Our target is flavodoxin from Bacteroidales.

Target sequence: MKKIGIFYGSTTGTTLEVAQEIAKCLDVKPEDVHDVASVSPSSVAGYDMVILGASTWGAGDLQEDMATFIDGLQALDLENKEVAIFGCGDESMSDTFCNSVGEIYHRLHDTHAMFIAPFNNDGYNYQHSDSNVHGLIVGLCIDNVNHPEMTSDRVKKWCDVIKEEIV

Starting binder: MSFLEEYENAGSKEEKKKVVKKMFKWLLNNPDPDDDDDDEFFGSDLSEEEFLENASELAKAIKKGEDKKELLSKYASLYYFLYR

The two are predicted to dock like this:
Amino acid sequence: MKKIGIFYGSTTGTTLEVAQEIAKCLDVKPEDVHDVASVSPSSVAGYDMVILGASTWGAGDLQEDMATFIDGLQALDLENKEVAIFGCGDESMSDTFCNSVGEIYHRLHDTHAMFIAPFNNDGYNYQHSDSNVHGLIVGLCIDNVNHPEMTSDRVKKWCDVIKEEIV
Amino acid sequence: MSFLEEYENAGSKEEKKKVVKKMFKWLLNNPDPDDDDDDEFFGSDLSEEEFLENASELAKAIKKGEDKKELLSKYASLYYFLYR
Repeated sequence: MKKIGIFYGSTTGTTLEVAQEIAKCLDVKPEDVHDVASVSPSSVAGYDMVILGASTWGAGDLQEDMATFIDGLQALDLENKEVAIFGCGDESMSDTFCNSVGEIYHRLHDTHAMFIAPFNNDGYNYQHSDSNVHGLIVGLCIDNVNHPEMTSDRVKKWCDVIKEEIV
Repeated sequence: MSFLEEYENAGSKEEKKKVVKKMFKWLLNNPDPDDDDDDEFFGSDLSEEEFLENASELAKAIKKGEDKKELLSKYASLYYFLYR
């Protein structure tokens, strides 16, 4: 049984809400859902699977608490850990939609983490997203601003992808 | 055992799909990502027959050691077929 930790960076609560939906889908206890502002990066050591999530701010910037947390993770060797990524964005910010997902993926590349759970962005309408790495979307993108009705189904389907890694 | 051998030895379409999932997990984690994004394509238009044939070609390409970023851009549609 893999132990799962969810780590989120949220300014306005939107990313926390998505983290809580993921936790419900994956049966992750509240004590294993962490605001990255309140825990150290070394907290990931207690988990087999780490789910990282953050909003995209400004001109495509990673949410600042998560940016600080990732700085600490970049210094670790995450070999033998699975990492799944999610992010919240706004498709009307069409050149930077959910760029946080791509930034987390790229910044953790040298940690030897095992990235899992690429997904799709079907139904969203934007011009560019750093979440797309050579045609593959490297995590879950969510737009609660423009498409709140899509979120629950997308989270459920993404969690089904993650559940395949648990067995 | 290579992905190609696993794919050829898989006894069902469902087992072949599992091999494809393993291939994409490997590709996701062994890239040398650069800043050249091949964005804008998200869907799969593949028939099941095209999926199975292209999956075999991907497994062969991995065995030949072809460039992983090229494999992602050429074969990403296989991943999207799995989860549509």

Every structure and outcome we discuss is a model's prediction, unverified by experiment.

## Design 1: positions 25, 29 and 80

We begin with glutamate in place of the binder's Lys25, proline in place of Asn29 and tryptophan in place of Tyr80. This variant is predicted to be strongly affinity-reducing against the template, our best design so far and for now the starting binder.

No reliable pose emerges, so we reason from the old contacts. In helix 2, Lys25 forms salt bridges with target Glu82 and Glu165, which would likely repel a glutamate. Asn29 hydrogen-bonds to the backbone of target Phe115, and Tyr80, in helix 4, to that of Gly135 and Ile137. Any of these changes could be responsible.

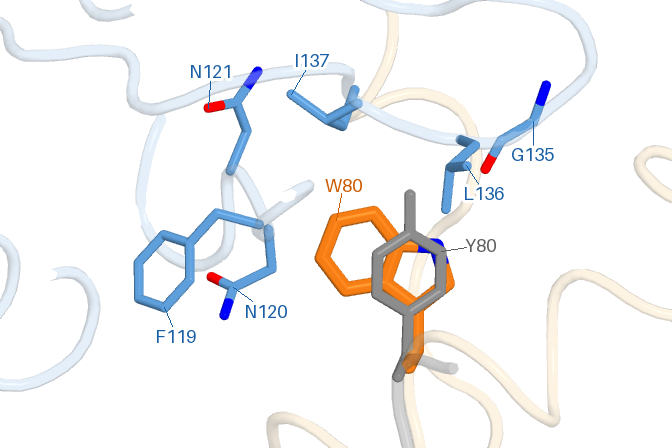
Tryptophan (orange) in place of Tyr80 (gray), overlaid on the template's pose, with target residues in blue, including Asn120, Gly135 and Ile137. The close-ups each come from a single predicted structure, whose polar contacts are dashed; a bond that most other predictions lack is treated as absent in the text.

## Design 2: positions 31, 36 and 83

Next come aspartate in place of Pro31, phenylalanine in place of Asp36 and arginine in place of Tyr83. Relative to the template, the model expects this design to bind worse.

Locally, things look attractive. Loop residue Phe36 reaches target Gly102, His106 and Asp130, Asp31 gains a backbone hydrogen bond to target His109, and Arg83 pairs with target Glu164 and Glu165. But Lys25 loses its own bridge to Glu165, and Leu28 and Tyr80 each give up some contact. The gains may come at the expense of established interactions.

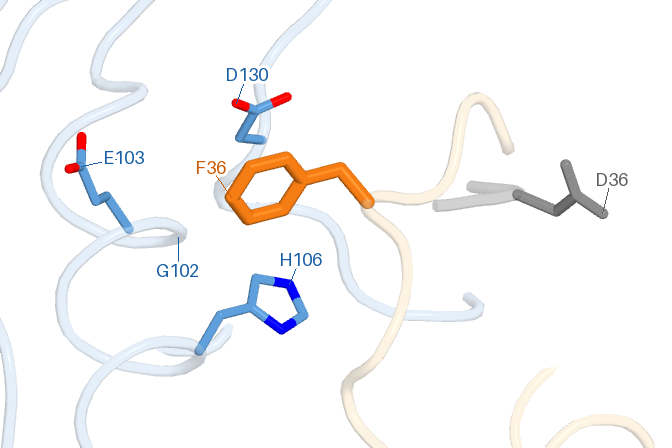
Phenylalanine in place of Asp36 near target Gly102, His106 and Asp130, with the old binder overlaid on the new pose.

## Design 3: positions 29, 34 and 79

Following tyrosine in place of Asn29, tyrosine in place of Asp34 and leucine in place of Tyr79, the binder is predicted to bind much more weakly.

The model cannot place it confidently. Asp34 has no stable contact to lose, so suspicion falls on the others. A bulky ring may not fit Asn29's spot against target Met114 and Phe115, and leucine cannot reproduce Tyr79's hydrogen bond to the backbone of target Pro118.

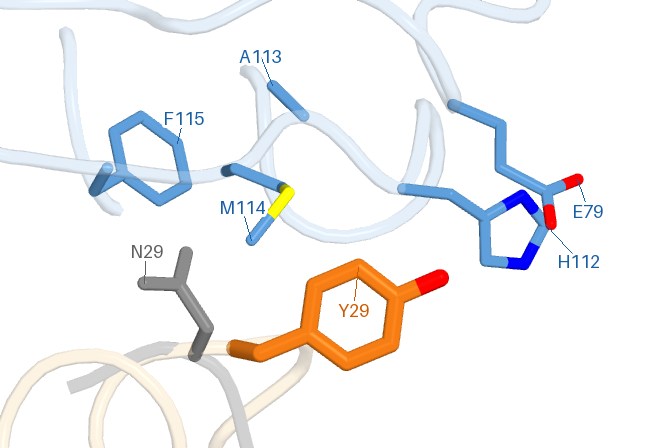
Tyrosine in place of Asn29, beside target Met114 and Phe115.

## Design 4: positions 37 and 80

With leucine in place of Asp37 and threonine in place of Tyr80, the computed effect on binding is negative.

Neither newcomer holds on to the target. Asp37 only grazes it anyway, but Tyr80 rests on target Asn120 and hydrogen-bonds to the loop around Gly135. Threonine has a hydroxyl too, but presumably lacks the reach.

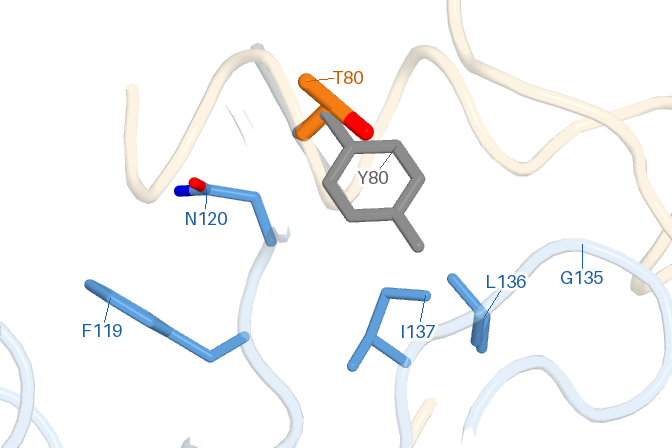
Threonine in place of Tyr80, with target Asn120, Gly135 and Ile137.

## Design 5: positions 28 and 79

The variant with glutamine in place of Leu28 and leucine in place of Tyr79 is predicted to reduce affinity sharply.

No dependable pose is found. In the template, Leu28 nestles among target Tyr105, Phe115, Ile116, Pro118, Leu136 and Val138. Burying a polar amide in that hydrophobic patch is probably costly, though losing Tyr79 could matter as well.

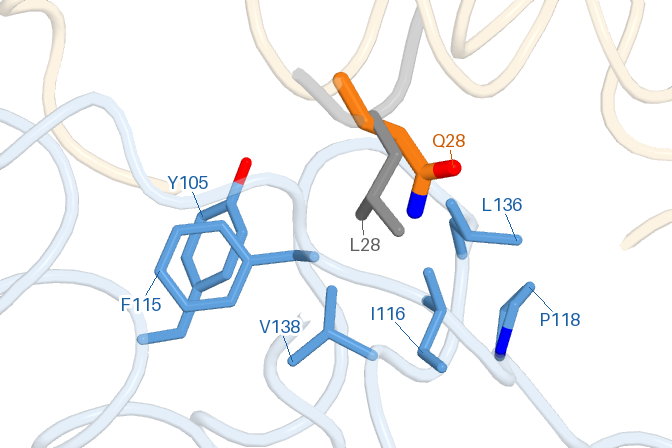
Glutamine in place of Leu28, among target Tyr105, Phe115, Pro118 and Leu136.

## Design 6: positions 37 and 38

Now take glutamate in place of both Asp37 and Asp38. The model suggests this binds about the same as the template, which we keep.

Both loop residues stay acidic and grow slightly longer. Position 38 lets go of target His134, while the binder's Phe41 settles against target Gly135, perhaps an even exchange at the interface's edge.

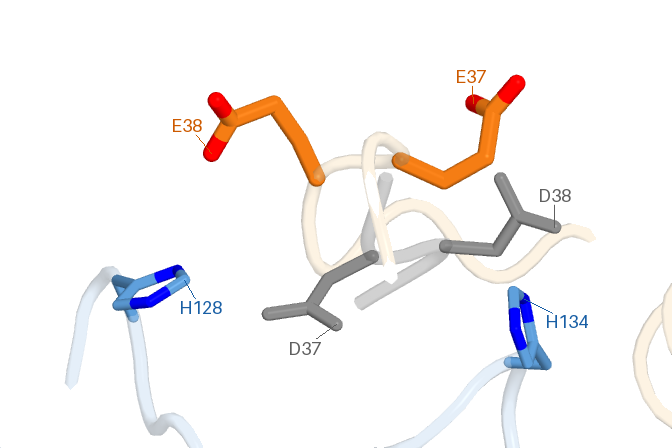
Glutamates in place of Asp37 and Asp38 near target His128 and His134, with the old binder overlaid on the new pose.

## Design 7: positions 33, 76 and 79

Following arginine in place of Pro33, leucine in place of Ala76 and methionine in place of Tyr79, predicted binding is far weaker.

Arg33 only brushes target His106 and His109, where proline sits snugly. Met79 still meets target Pro118 and Leu136, but without the hydrogen bond. Leu76 stays against target Gly135, yet its neighbors Ser73 and Tyr80 lose hydrogen bonds to that loop. Its extra bulk may be prying helix 4 away.

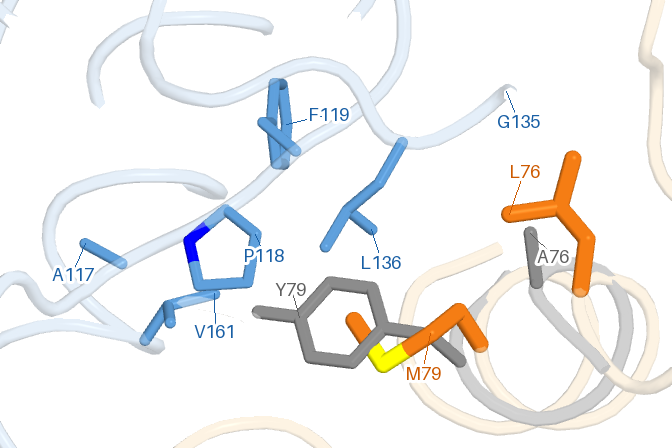
Methionine in place of Tyr79 and leucine in place of Ala76, with target Pro118, Gly135 and Leu136.

## Design 8: positions 39, 72 and 73

Here we have glutamate in place of Asp39, phenylalanine in place of Leu72 and glutamine in place of Ser73. The expected effect on binding is negative.

Glu39 remains peripheral, Phe72 keeps leucine's contacts with target His134 and Leu136, and Gln73 adds packing on His134. Farther off, Pro33 and Tyr83 lose some packing, but the contacts offer no clear explanation.

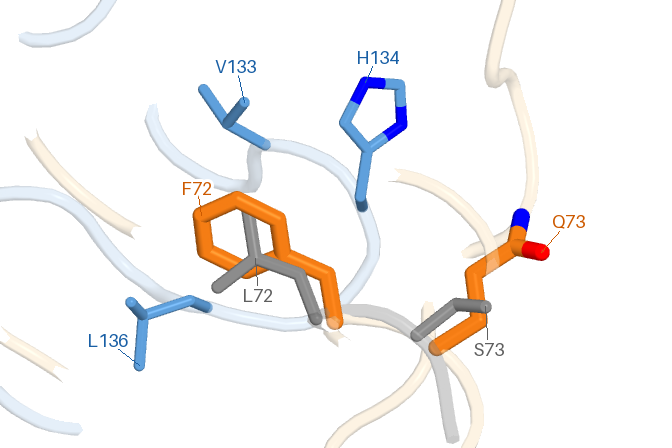
Phenylalanine in place of Leu72 and glutamine in place of Ser73, beside target His134 and Leu136.

## Design 9: positions 34, 41 and 76

The variant with proline in place of Asp34, tyrosine in place of Phe41 and proline in place of Ala76 is modelled as strongly affinity-reducing.

The binder adopts a different pose, with none of these residues steadily engaged. Proline lacks the backbone NH that a helix needs, so Pro76 plausibly distorts helix 4 just where alanine meets target Gly135.

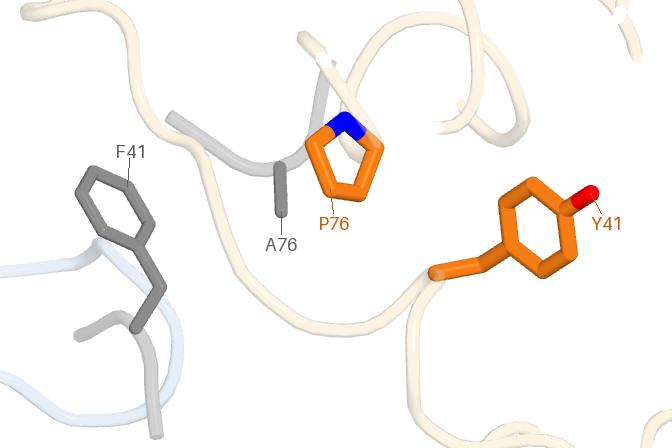
Proline in place of Ala76 and tyrosine in place of Phe41, with the old binder overlaid on the new pose and no target residue near enough to show.

## Design 10: positions 28 and 40

Consider tyrosine in place of Leu28 and lysine in place of Glu40. Relative to the template, this is predicted to bind worse.

Tyr28 keeps leucine's partners and adds a hydrogen bond to the backbone of target Val138. Lys40 only skims the surface, and Pro33 slips off target His106. The ring may crowd the patch, or the charge reversal may unsettle the loop; the contacts cannot tell us.

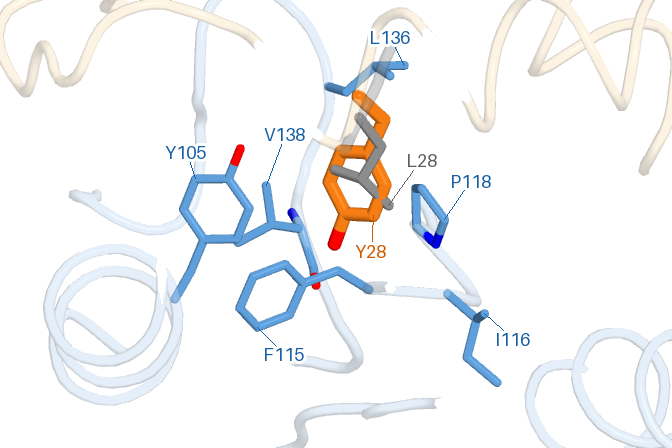
Tyrosine in place of Leu28, among target Tyr105, Phe115, Leu136 and Val138.

## Design 11: positions 69, 79 and 80

Following proline in place of Lys69 and phenylalanine in place of both Tyr79 and Tyr80, the binder is expected to bind more weakly.

Pro69 still touches target His134. Phe79 keeps its packing but loses the hydrogen bond to target Pro118, Phe80 disengages, and Tyr83 leaves target Glu164. This suggests the tyrosine hydroxyls help anchor helix 4, although the proline may contribute to the loss.

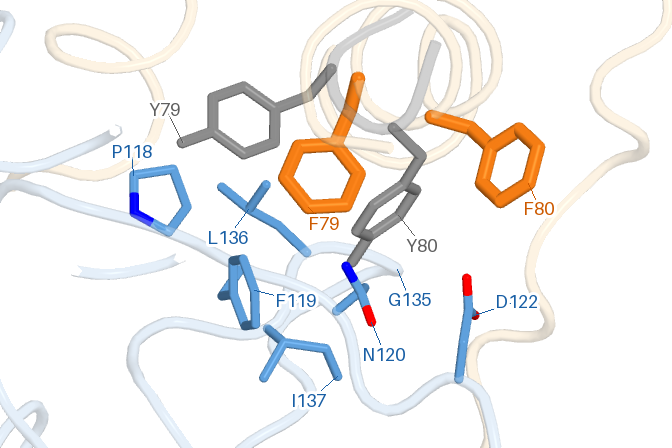
Phenylalanines in place of Tyr79 and Tyr80, with target Pro118, Asn120, Gly135 and Ile137.

## Design 12: positions 28 and 33

With proline in place of Leu28 and lysine in place of Pro33, the predicted effect on binding is strongly negative.

The model settles on no convincing pose. Proline would likely both disturb helix 2 and leave the target's hydrophobic patch underfilled. Lysine may also suit target His106 and His109 less well than a compact residue.

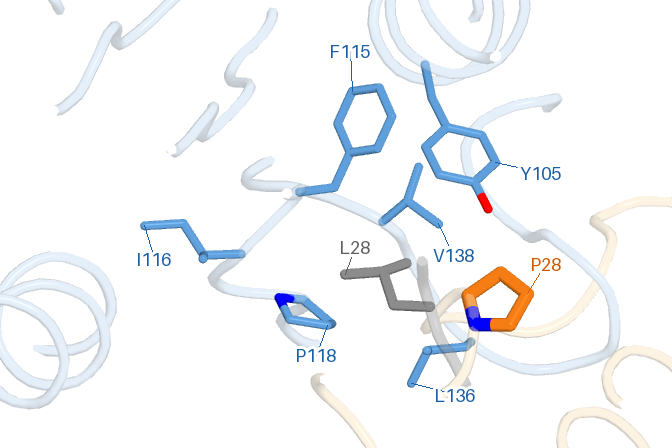
Proline in place of Leu28, overlaid on the template's pose, with target Tyr105, Phe115 and Leu136.

## Design 13: positions 33, 37 and 38

The variant with valine in place of Pro33, serine in place of Asp37 and glutamate in place of Asp38 is predicted to be affinity-enhancing. It becomes our template, carrying all three changes.

Val33 and Glu38 touch the target only lightly. But where Asp37 hovered, Ser37 hydrogen-bonds to the backbone of target Asn132 and lies against Val133 and His134. The binder's Phe24 also reaches target Leu136. A small, uncharged residue may let the loop approach more closely, though we cannot credit serine alone.

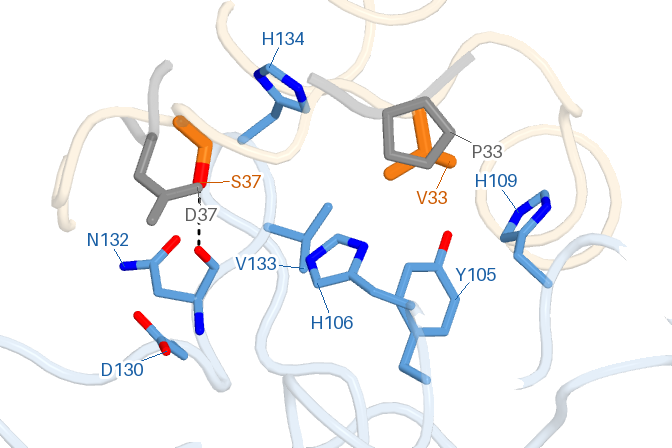
Valine in place of Pro33 and serine in place of Asp37, with target His109, Asn132, Val133 and His134.

## Design 14: positions 31, 38 and 83

Now we have phenylalanine in place of Pro31, lysine in place of Glu38 and arginine in place of Tyr83. Relative to the new template, the model expects worse binding.

Phe31 gains packing on target Val133 and His134, Lys38 stays marginal, and Arg83 turns tyrosine's hydrogen bond with target Glu164 into a salt bridge. Meanwhile Ser37 loses its bond to target Asn132, possibly a sign that the loop is displaced.

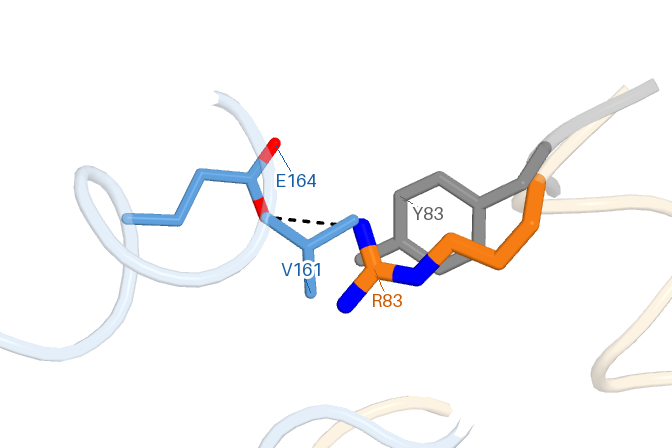
Arginine in place of Tyr83, beside target Val161 and Glu164.

## Design 15: positions 31 and 83

Following valine in place of Pro31 and leucine in place of Tyr83, the binder is predicted to bind more strongly. Both changes pass into the template.

Leu83 trades target Val161 and Glu164 for Phe119 and Asn120, where a nonpolar side chain may fit better. Val31 makes a backbone hydrogen bond to target His109, but so do Asp31 and Phe31, so that bond alone is unlikely to explain the gain. The binder also draws closer elsewhere: Lys25 to target Glu165, Val33 to His106 and Asp39 to the backbone of His134.

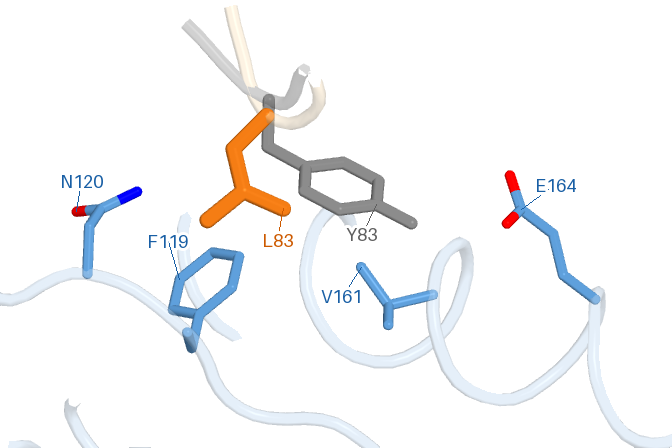
Leucine in place of Tyr83, with target Phe119, Asn120, Val161 and Glu164.

## Design 16: positions 69 and 79

With arginine in place of Lys69 and tryptophan in place of Tyr79, the computed effect on binding is roughly neutral, and the template stands.

Arg69 leans on target His134 as lysine does. Trp79 preserves the hydrogen bond to target Pro118, presumably through its ring NH, and also reaches Val161. Asp39 shifts from target His134 to His128, and Ser73 loses a bond to His134, so gains and losses may cancel.

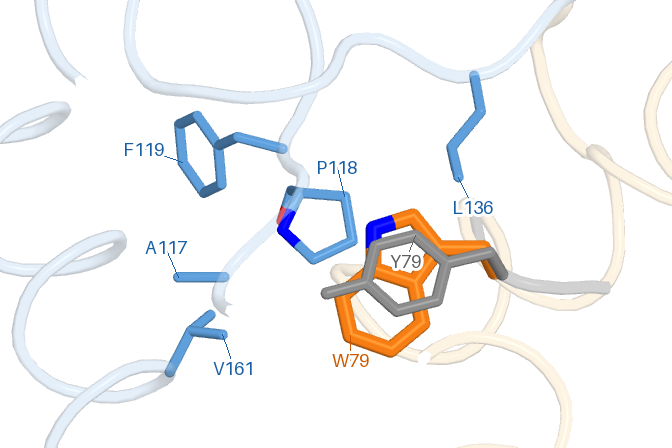
Tryptophan in place of Tyr79, with target Pro118, Leu136 and Val161.

## What this target asks of a binder

The best overall is design 15, which carries Val31, Val33, Ser37, Glu38 and Leu83. It has a confidently modelled interface and is predicted to bind far better than the starting binder.

Final binder: MSFLEEYENAGSKEEKKKVVKKMFKWLLNNVDVDDDSEDEFFGSDLSEEEFLENASELAKAIKKGEDKKELLSKYASLYYFLLR

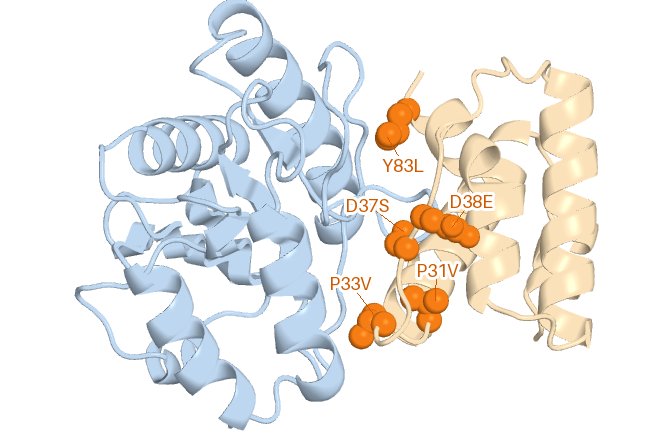
The final complex, with the target pale blue, the binder pale orange and side chains that differ from the start as orange spheres.

Since changes always come in groups, our lessons about single positions are inferences. On helix 2, the predictions favor leucine at 28 for the target's hydrophobic patch, lysine at 25 facing its glutamates, and asparagine at 29 for the backbone of its Phe115.

On helix 4, they favor an aromatic hydrogen-bond donor at 79, either tyrosine or tryptophan, and tyrosine at 80, both reaching the target's backbone. Small Ala76 suits the close approach to target Gly135, and leucine at 83 fares better than arginine. In the binder's loop, they favor compact residues: valines at 31 and 33 and serine at 37.

They disfavor proline within these helices, a polar amide at 28, long basic side chains at 33, and stripping the donors from 79 and 80. Above all, they caution against adding a new contact at the cost of those already holding the binder in place.